# A minibinder for the helical face of TraD

The site on conjugal transfer protein TraD from Alphaproteobacteria posed a problem of mixed chemistry. Leucines and a tyrosine offered nonpolar surface along a helical stretch, but they lay among lysines, arginines and acidic residues. A binder had to cover the oily patches while accommodating the charges beside them.

Target sequence: MRKPRDYDAELQALTEKAKGLKERKVRKLGELVVATGADALPLEMLAGVLLAAVETEDASAKEAWRTKGAAFFQGTRQSPGHTAPDKTGVATNNGGAASD

Starting binder, 77 residues: NSSRSRYLRYALRDMQRAMRRFLRRNPGSGGNSERIETAYSLSRTLRELFEEDPEDEDLQEIIEQLYDLVEAIIADQ

This is the structural model for those sequences.
């Protein structure tokens, strides 16, 4: 009569959580494109820059990009006199390392 | 990768093997076969997310919860 454990409800809940993680990741990447101003690039140029970055094996270029990205995330932190929180979806990446 | 993320990669493979074995032994035999098919599809999604960010703590918890659920469904035979 009554099930001790509702497997179907548990499966649905986990499926919805996984969908939420996928949506959050896409949203955070889109917010980064806007925050950097890259959304002003023509779409073909934006795609080309991203493909070049993914395909490159130039460690010096990757390091320069990482450094510039870290500075960007550090620059979005609030100043000591403001109460606005500085929260990014990638808090444990280069932005956090730049703080330390 | 952390030892937790390395463990969870193994756990994903382990639960997928267990689910395939269950489906082979229980072809078309009631609701638990359908539940395991659903869980298997979900495990594929979780594996894709895991390859992108193995250290995501929310993802790691979902994987652990799915592992427990799969174990319970299989044991409820």
């Amino acid at each position: 009569m009554r099930k001790p454990r509702d497997y179907d409800a548990e499966l649905q809940a986990l499926t919805e959580k996984a969908k939420g993680l996928k949506e959050r990741k896409v949203r955070k990447l889109g917010e980064l494109v806007v925050a950097t101003g890259a959304d002003a690039l023509p779409l073909e140029m934006l795609a080309g820059v991203l493909l070049a970055a993914v395909e490159t094996e130039d460690a010096s270029a990757k390091e320069a990009w990482r450094t510039k990205g870290a500075a960007f995330f550090q620059g979005t932190r609030q100043s000591p006199g403001h109460t606005a929180p500085d929260k990014t979806g990638v808090a444990t990446n280069n932005g956090g390392a730049a703080s330390d | 990768n952390s030892s937790r993320s390395r463990y969870l990669r193994y756990a994903l493979r382990d639960m997928q093997r267990a689910m395939r074995r269950f489906l082979r032994r229980n072809p078309g035999s009631g609701g638990n076969s359908e539940r395991i098919e659903t869980a298997y599809s979900l495990s594929r999604t979780l594996r894709e997310l895991f390859e992108e960010d193995p250290e995501d703590e929310d993802l790691q918890e979902i994987i652990e919860q799915l592992y427990d659920l799969v174990e319970a469904i299989i044991a409820d035979q």

All structures and binding effects described here were predictions from modelled interfaces, and none was measured.

The starting binder laid helices 2 and 3 along the target, from the target's Arg5 and Tyr7 at one end to its Arg24 and Lys25 at the other. In each trial, a script made a pair of mutations in the running best, initially the starting binder, and the variant was compared with it.

## Helices 2 and 3 along the target's leucines

In trial 1, introducing Ile62Val and Gln65Ser gave no predicted shift in binding. The binder's Ile62 had rested against the target's Lys17 and Leu21, whereas valine, one carbon shorter, reached only Lys17. Serine still touched the target's Leu14, as glutamine had. This edge of helix 3 seemed to tolerate trimming, and the running best was unchanged.

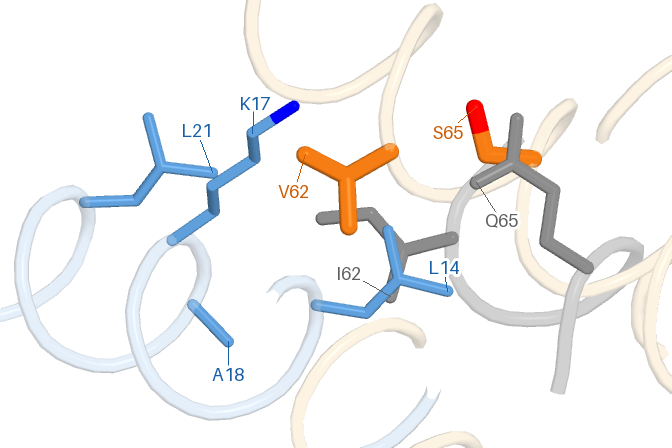
Ile62Val and Gln65Ser near the target's Leu14, Lys17 and Leu21, with old side chains in gray, new ones in orange and target residues in blue. These views use one predicted model apiece and draw its polar contacts as dashes; the text goes by what most predictions agree on, which may be fewer bonds.

Trial 2, Leu42Ile with Leu46Met, was predicted to be indistinguishable from the running best. Isoleucine kept the packing against the target's Leu14 and Thr15 and added Leu11. Methionine merely exchanged a glancing contact with the target's Ala18 for one with Leu14. Both swaps preserved nonpolar character and roughly the same size, which may explain the even result. Neither was kept.

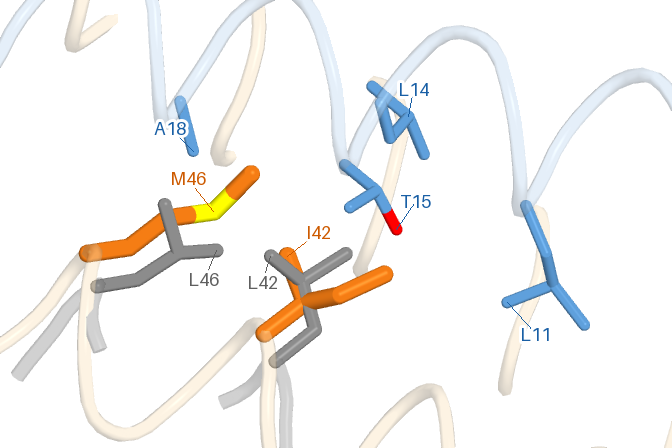
Leu42Ile and Leu46Met beside the target's Leu11, Leu14, Thr15 and Ala18.

The Ile62Val and Leu66Tyr variant of trial 3 was expected to bind about as well as the running best. This time valine reached both Lys17 and Leu21 of the target. Tyrosine only grazed the target's Leu14, where leucine had packed, but the binder's Leu69 moved into contact with it and Gln65 hydrogen-bonded to the target's Lys17. These neighbours may have compensated. The pair was set aside.

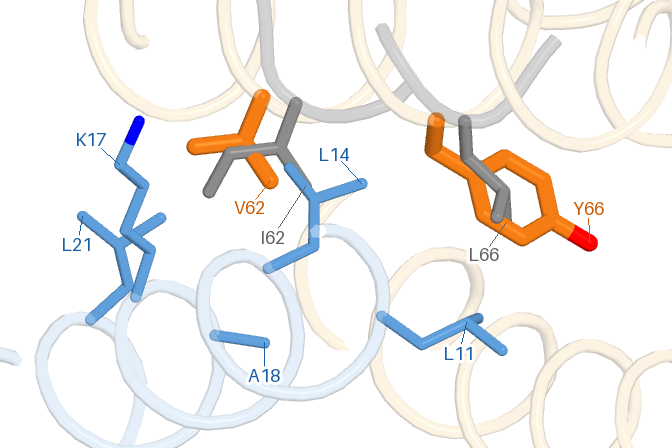
Ile62Val and Leu66Tyr near the target's Leu14, Lys17 and Leu21.

In trial 4, the models suggested that Glu52Asn and Leu69Ile left binding unchanged, so neither was retained. Neutral asparagine gave up the salt bridge to the target's Lys25 and hardly reached that residue, implying that the charge pair contributed little. Isoleucine held on to the target's Glu10 and Leu11 while trading Tyr7 for Leu14. The binder's Asp76 also stopped packing against that tyrosine.

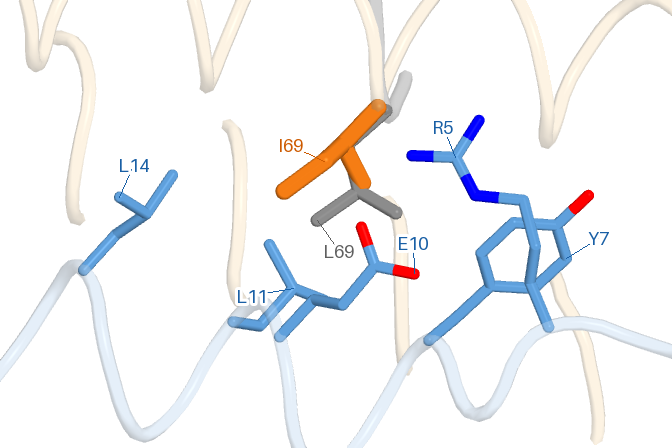
Leu69Ile among the target's Tyr7, Glu10, Leu11 and Leu14.

Introduced in trial 5, Leu46Gln and Ile73Met were neutral for predicted binding. The binder's Leu46 had only skimmed the target's Ala18, so little was probably lost when polar glutamine made no lasting contact. The longer, flexible methionine stayed on the target's Tyr7 and extended to Leu11. That extra reach brought no net benefit, and the starting binder remained the running best.

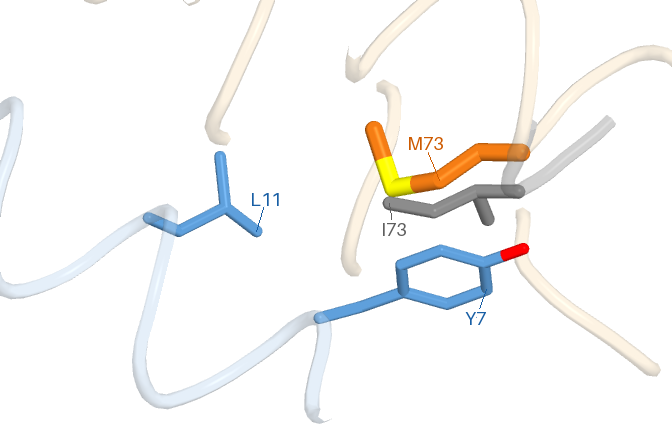
Ile73Met next to the target's Tyr7 and Leu11.

## The end of helix 2, the loop and the start of helix 3

In trial 6, Leu46Trp and Asp58Asn brought a large decline in predicted binding and were dropped. Tryptophan packed against the target's Leu14 and Ala18, but uncharged asparagine lost the salt bridge to its Arg24. The binder's Leu49 and Leu59 also came away from the target's Lys22 and Leu21, respectively. The bulky ring may have wedged the helices apart, the missing charge may have released this end, or both.

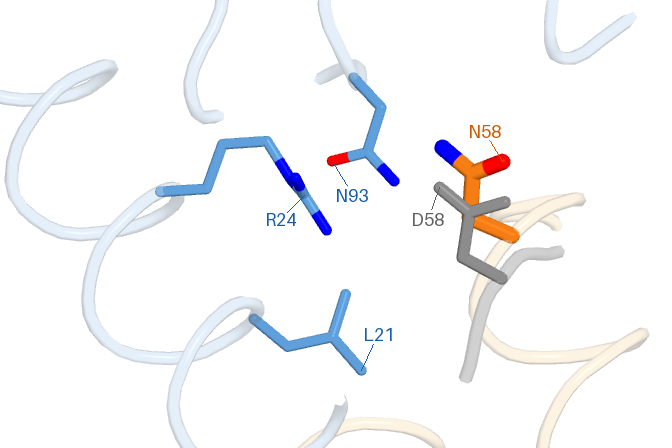
Asp58Asn with the target's Leu21, Arg24 and Asn93.

Trial 7, Leu42Thr with Glu52Phe, was predicted to bind more tightly than the running best. Threonine replaced packing against the target's Leu14 and Thr15 with a hydrogen bond to Thr15. Phenylalanine gave up the salt bridge but lay against the target's Lys25 and reached Leu29. Lysine has a hydrocarbon stem, so it and a nearby leucine can offer a ring a shared nonpolar surface. The binder's Leu46 and Leu49 also gained packing, on the target's Ala18 and Lys25 respectively. This trial could not divide the credit, and both mutations entered the new running best.

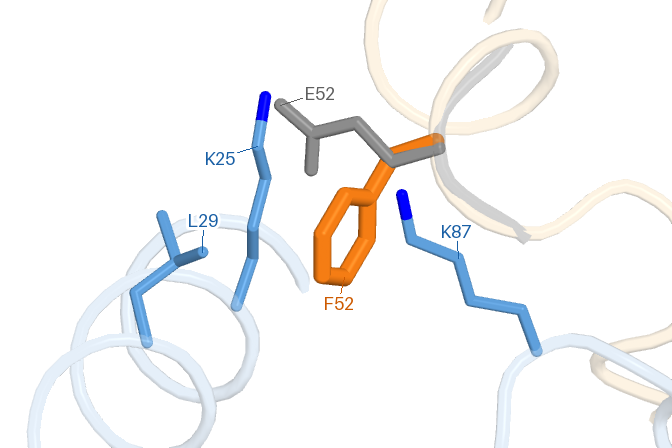
Glu52Phe near the target's Lys25 and Leu29, with the old binder laid onto the new pose.

The Ala39Phe and Leu59Trp variant of trial 8 bound worse in the prediction and was discarded. Phenylalanine only brushed the target's Leu11, as alanine had, and tryptophan sat on its Leu21, as leucine had. The added bulk thus found no new partners. Contacts elsewhere increased, including a salt bridge from the binder's Asp56 to the target's Lys28, so the contacts did not explain the decline.

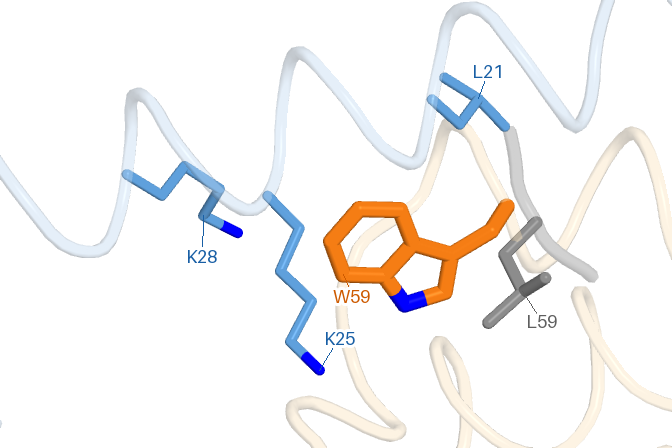
Leu59Trp beside the target's Leu21, Lys25 and Lys28.

For trial 9, the calculations indicated that Glu55Asn and Ala72Val left binding where it was. The binder's Glu55 had made only marginal contact with the target's Lys87 and Thr88, and asparagine made none that persisted. Valine packed against the target's Tyr7 but lacked the backbone hydrogen bond seen with alanine. The binder's Asp56 again paired with the target's Lys28, possibly offsetting that loss. The running best stood.

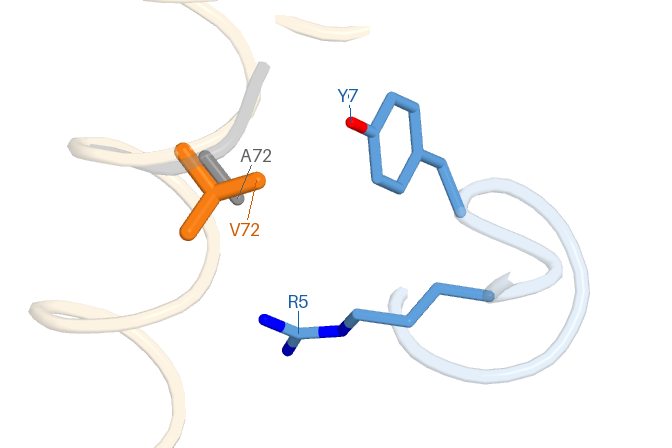
Ala72Val near the target's Arg5 and Tyr7.

Introduced in trial 10, Glu55Tyr and Leu59Tyr were a neutral change for modelled binding and were not adopted. Tyr55 found no stable partner, while Tyr59 took over leucine's contact with the target's Leu21. The binder's Glu61 gained a salt bridge to the target's Lys17. An aromatic ring could apparently be accommodated at position 59, so size alone was an uncertain explanation for trial 8.

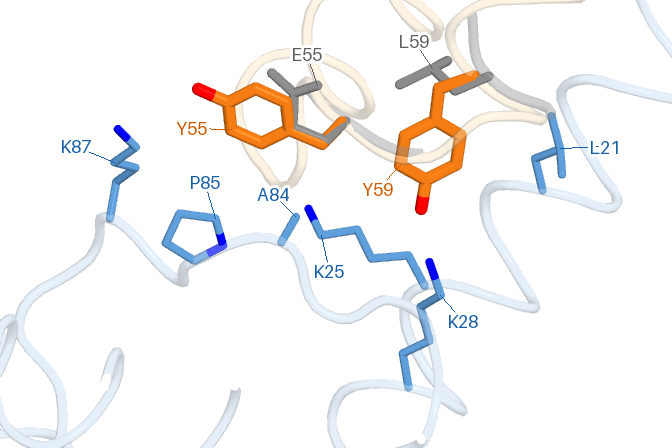
Glu55Tyr and Leu59Tyr with the target's Leu21, Lys25, Lys28 and Lys87, with the old binder laid onto the new pose.

In trial 11, introducing Glu48Ala and Phe52Leu lowered predicted binding. Alanine removed a salt bridge to the target's Lys22, and leucine lost the ring's hold on the target's Lys25 and Leu29. A new salt bridge from the binder's Asp53 to that Lys25 did not make up the difference. Nonpolar character alone seemed insufficient to span this patch, although the lost charge could also have caused the decline. Glu48 and Phe52 stayed.

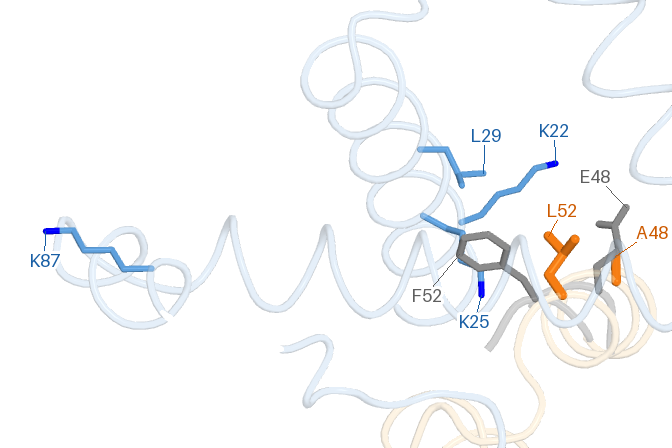
Phe52Leu and Glu48Ala near the target's Lys22, Lys25 and Leu29.

Trial 12, Leu46Glu with Asp56Asn, came out level with the running best in the prediction and was not kept. Glutamate weakened the contact with the target's Ala18, which the binder's Thr45 took up. Asparagine lost the salt bridge to the target's Arg24 and only grazed Leu21. The binder still carried Asp58, so one acidic partner for that arginine may have been enough.

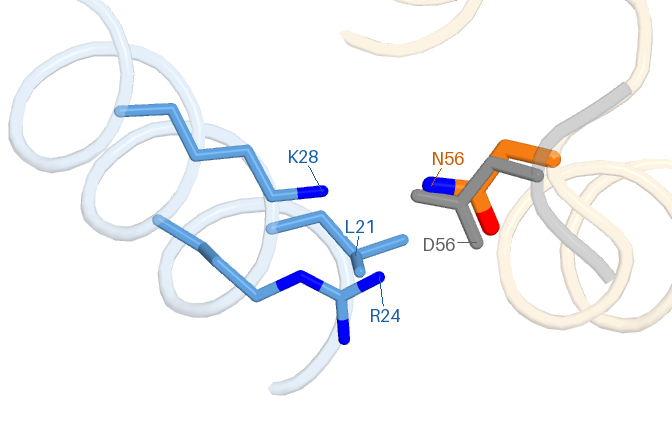
Asp56Asn beside the target's Leu21, Arg24 and Lys28.

The Leu49Trp and Phe52Tyr variant of trial 13 was expected to bind less well, and the running best was retained. Tryptophan kept the target's Lys22 and Lys25 but lost Leu21. Tyrosine kept the target's Lys25 but lost Leu29, perhaps because its hydroxyl suited that nonpolar surface poorly. Each mutation uncovered a target leucine, and either could have been responsible.

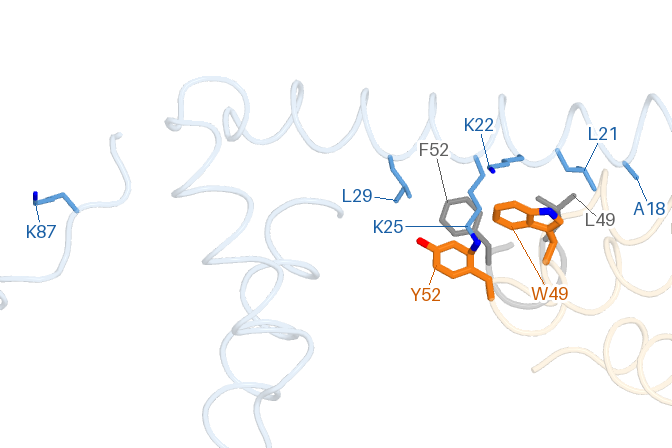
Leu49Trp and Phe52Tyr among the target's Leu21, Lys22, Lys25 and Leu29.

In trial 14, the models suggested that Leu59Lys and Gln65Glu weakened binding, and both were dropped. Lysine still lay against the target's Leu21, while glutamate kept contact with its Leu14 and added a salt bridge to Lys17. The contacts therefore showed no obvious loss. One possible cause was repulsion, since the new lysine brought positive charge near the target's Arg24 and Lys25.

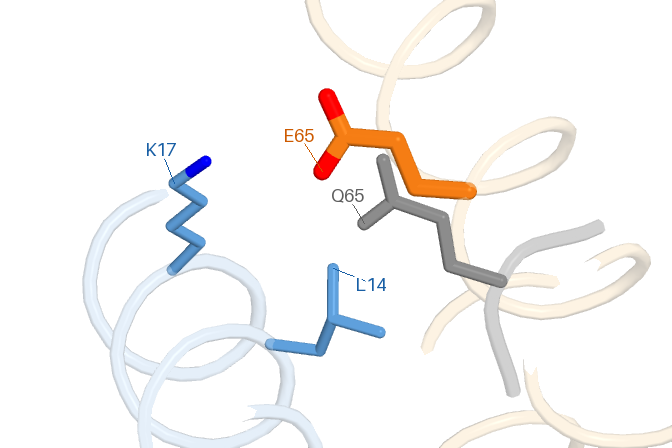
Gln65Glu next to the target's Leu14 and Lys17.

## The Tyr7 end and the packing along both helices

Introduced in trial 15, Glu55Asp and Ile73Ser made no difference to predicted binding and were not carried forward. The shorter acid lost the faint contact with the target's Lys87 and Thr88. Serine still touched the target's Tyr7, and the binder's Ala39 settled against the target's Leu11. Position 73 apparently did not require a large nonpolar side chain.

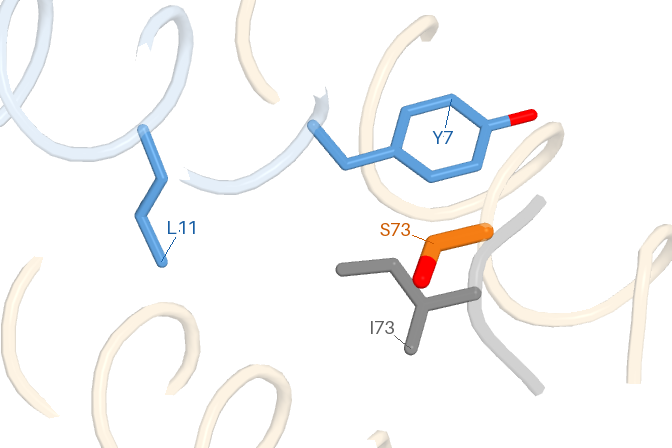
Ile73Ser near the target's Tyr7 and Leu11.

In trial 16, Thr42Leu and Ile73Leu improved predicted binding, and the variant became the running best. The restored Leu42 exchanged the hydrogen bond to the target's Thr15 for packing against Leu14 and Thr15, while Leu73 stayed on the target's Tyr7. The binder's Thr45 gained contact with the target's Lys22. The improvement came despite Ala72 losing its backbone hydrogen bond to the target's Tyr7, Asp76 its packing there, and Leu46 its packing on the target's Ala18. Covering Leu14 was plausibly worth more than an exposed hydrogen bond, for which water competes.

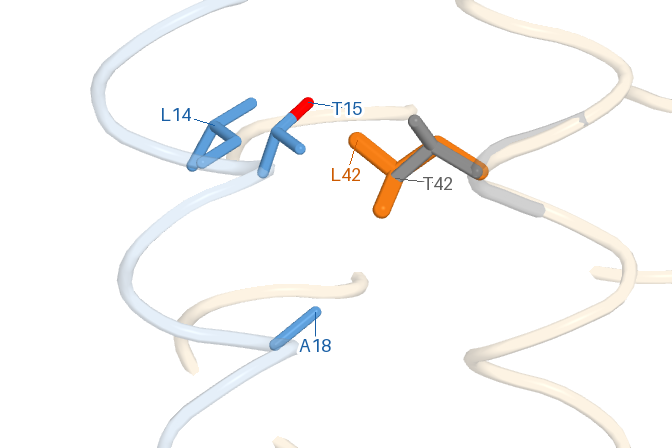
Thr42Leu beside the target's Leu14, Thr15 and Ala18, with the old binder laid onto the new pose.

Trial 17, Leu49Ile with Asp58Ser, was predicted to be looser than the running best and was discarded. Isoleucine, which branches closer to the backbone, kept the target's Leu21 and Lys22 but missed Lys25. Serine could not maintain the salt bridge to the target's Arg24, and the binder's Thr45 left the target's Lys22. As in trial 6, removing Asp58 accompanied a decline, though it was not isolated in either case.

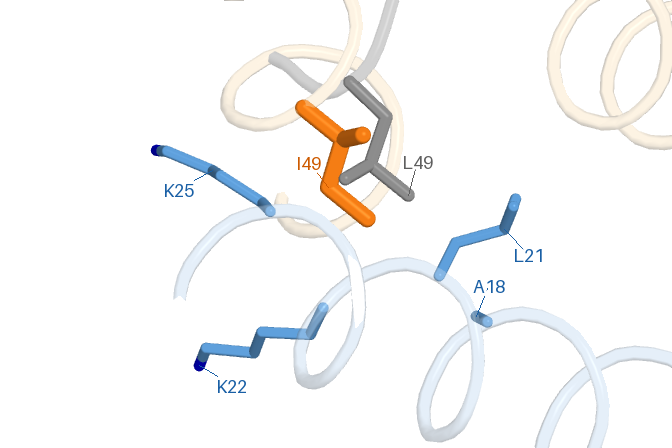
Leu49Ile among the target's Ala18, Leu21, Lys22 and Lys25.

The Gly30Ser and Leu73Ile variant of trial 18 bound about the same in the models, so the running best stood. Position 30 had no persistent target contact in either form. Isoleucine packed against the target's Tyr7 as leucine had, and the binder's Asp76 regained its packing there. Since reversing the position 73 mutation had no evident cost, Leu42 was the likelier source of the gain in trial 16.

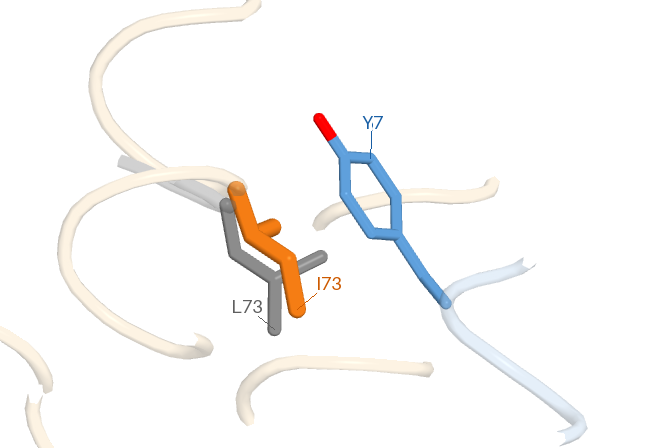
Leu73Ile against the target's Tyr7.

For trial 19, the prediction was that Ile62Val and Gln77Asn left binding unchanged, and neither was kept. Valine again held the target's Lys17 and lost Leu21, while the binder's Gln65 gained a hydrogen bond to that lysine. The terminal residue stayed clear of the target before and after, which probably left its mutation little to affect.

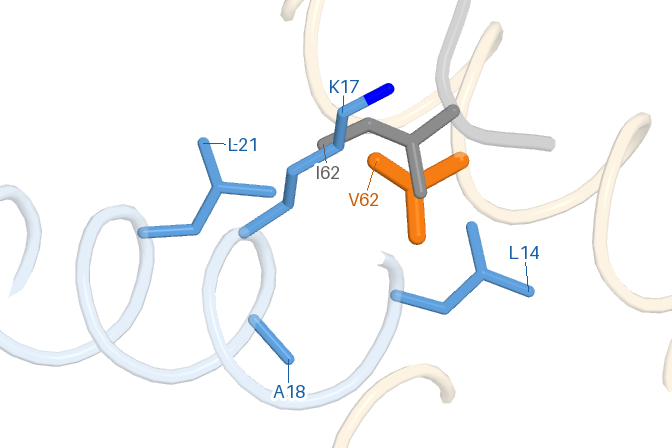
Ile62Val near the target's Leu14, Lys17 and Leu21.

## The complete interface

The best design overall came from trial 16. It differed from the start only by Glu52Phe and Ile73Leu, was predicted to bind better, and had a confidently modelled interface.

Final binder: NSSRSRYLRYALRDMQRAMRRFLRRNPGSGGNSERIETAYSLSRTLRELFEFDPEDEDLQEIIEQLYDLVEALIADQ

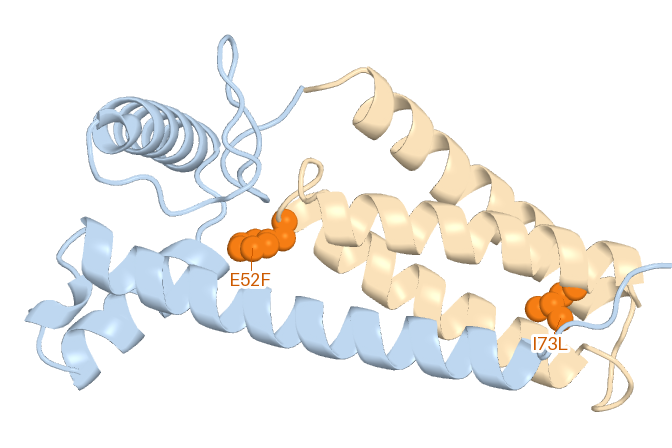
The whole final complex, with the target in pale blue, the binder in pale orange and side chains that differ from the start as orange spheres.

The predictions favored nonpolar side chains fitted to the target's leucines and lysine stems. On the binder, that meant phenylalanine at 52 across the target's Lys25, Lys28 and Leu29, leucine at 49 across its Leu21, Lys22 and Lys25, and leucine or isoleucine at 42 over its Leu14 and Thr15. The binder's Leu59, Ile62, Leu66 and Leu69 continued this strip, with some tolerance for substitution, while positions 55 and 73 were permissive.

Among the binder's charges, the predictions supported keeping Asp58 opposite the target's Arg24, and perhaps Glu48 near its Lys22. Arg35 and Asp68 paired with the target's Asp8 and Arg5 but were never varied. Although the mutations were tested only in pairs, the predictions argued against tryptophan at 46, 49 or 59, lysine at 59, a neutral residue at 58, and leucine or tyrosine in place of Phe52.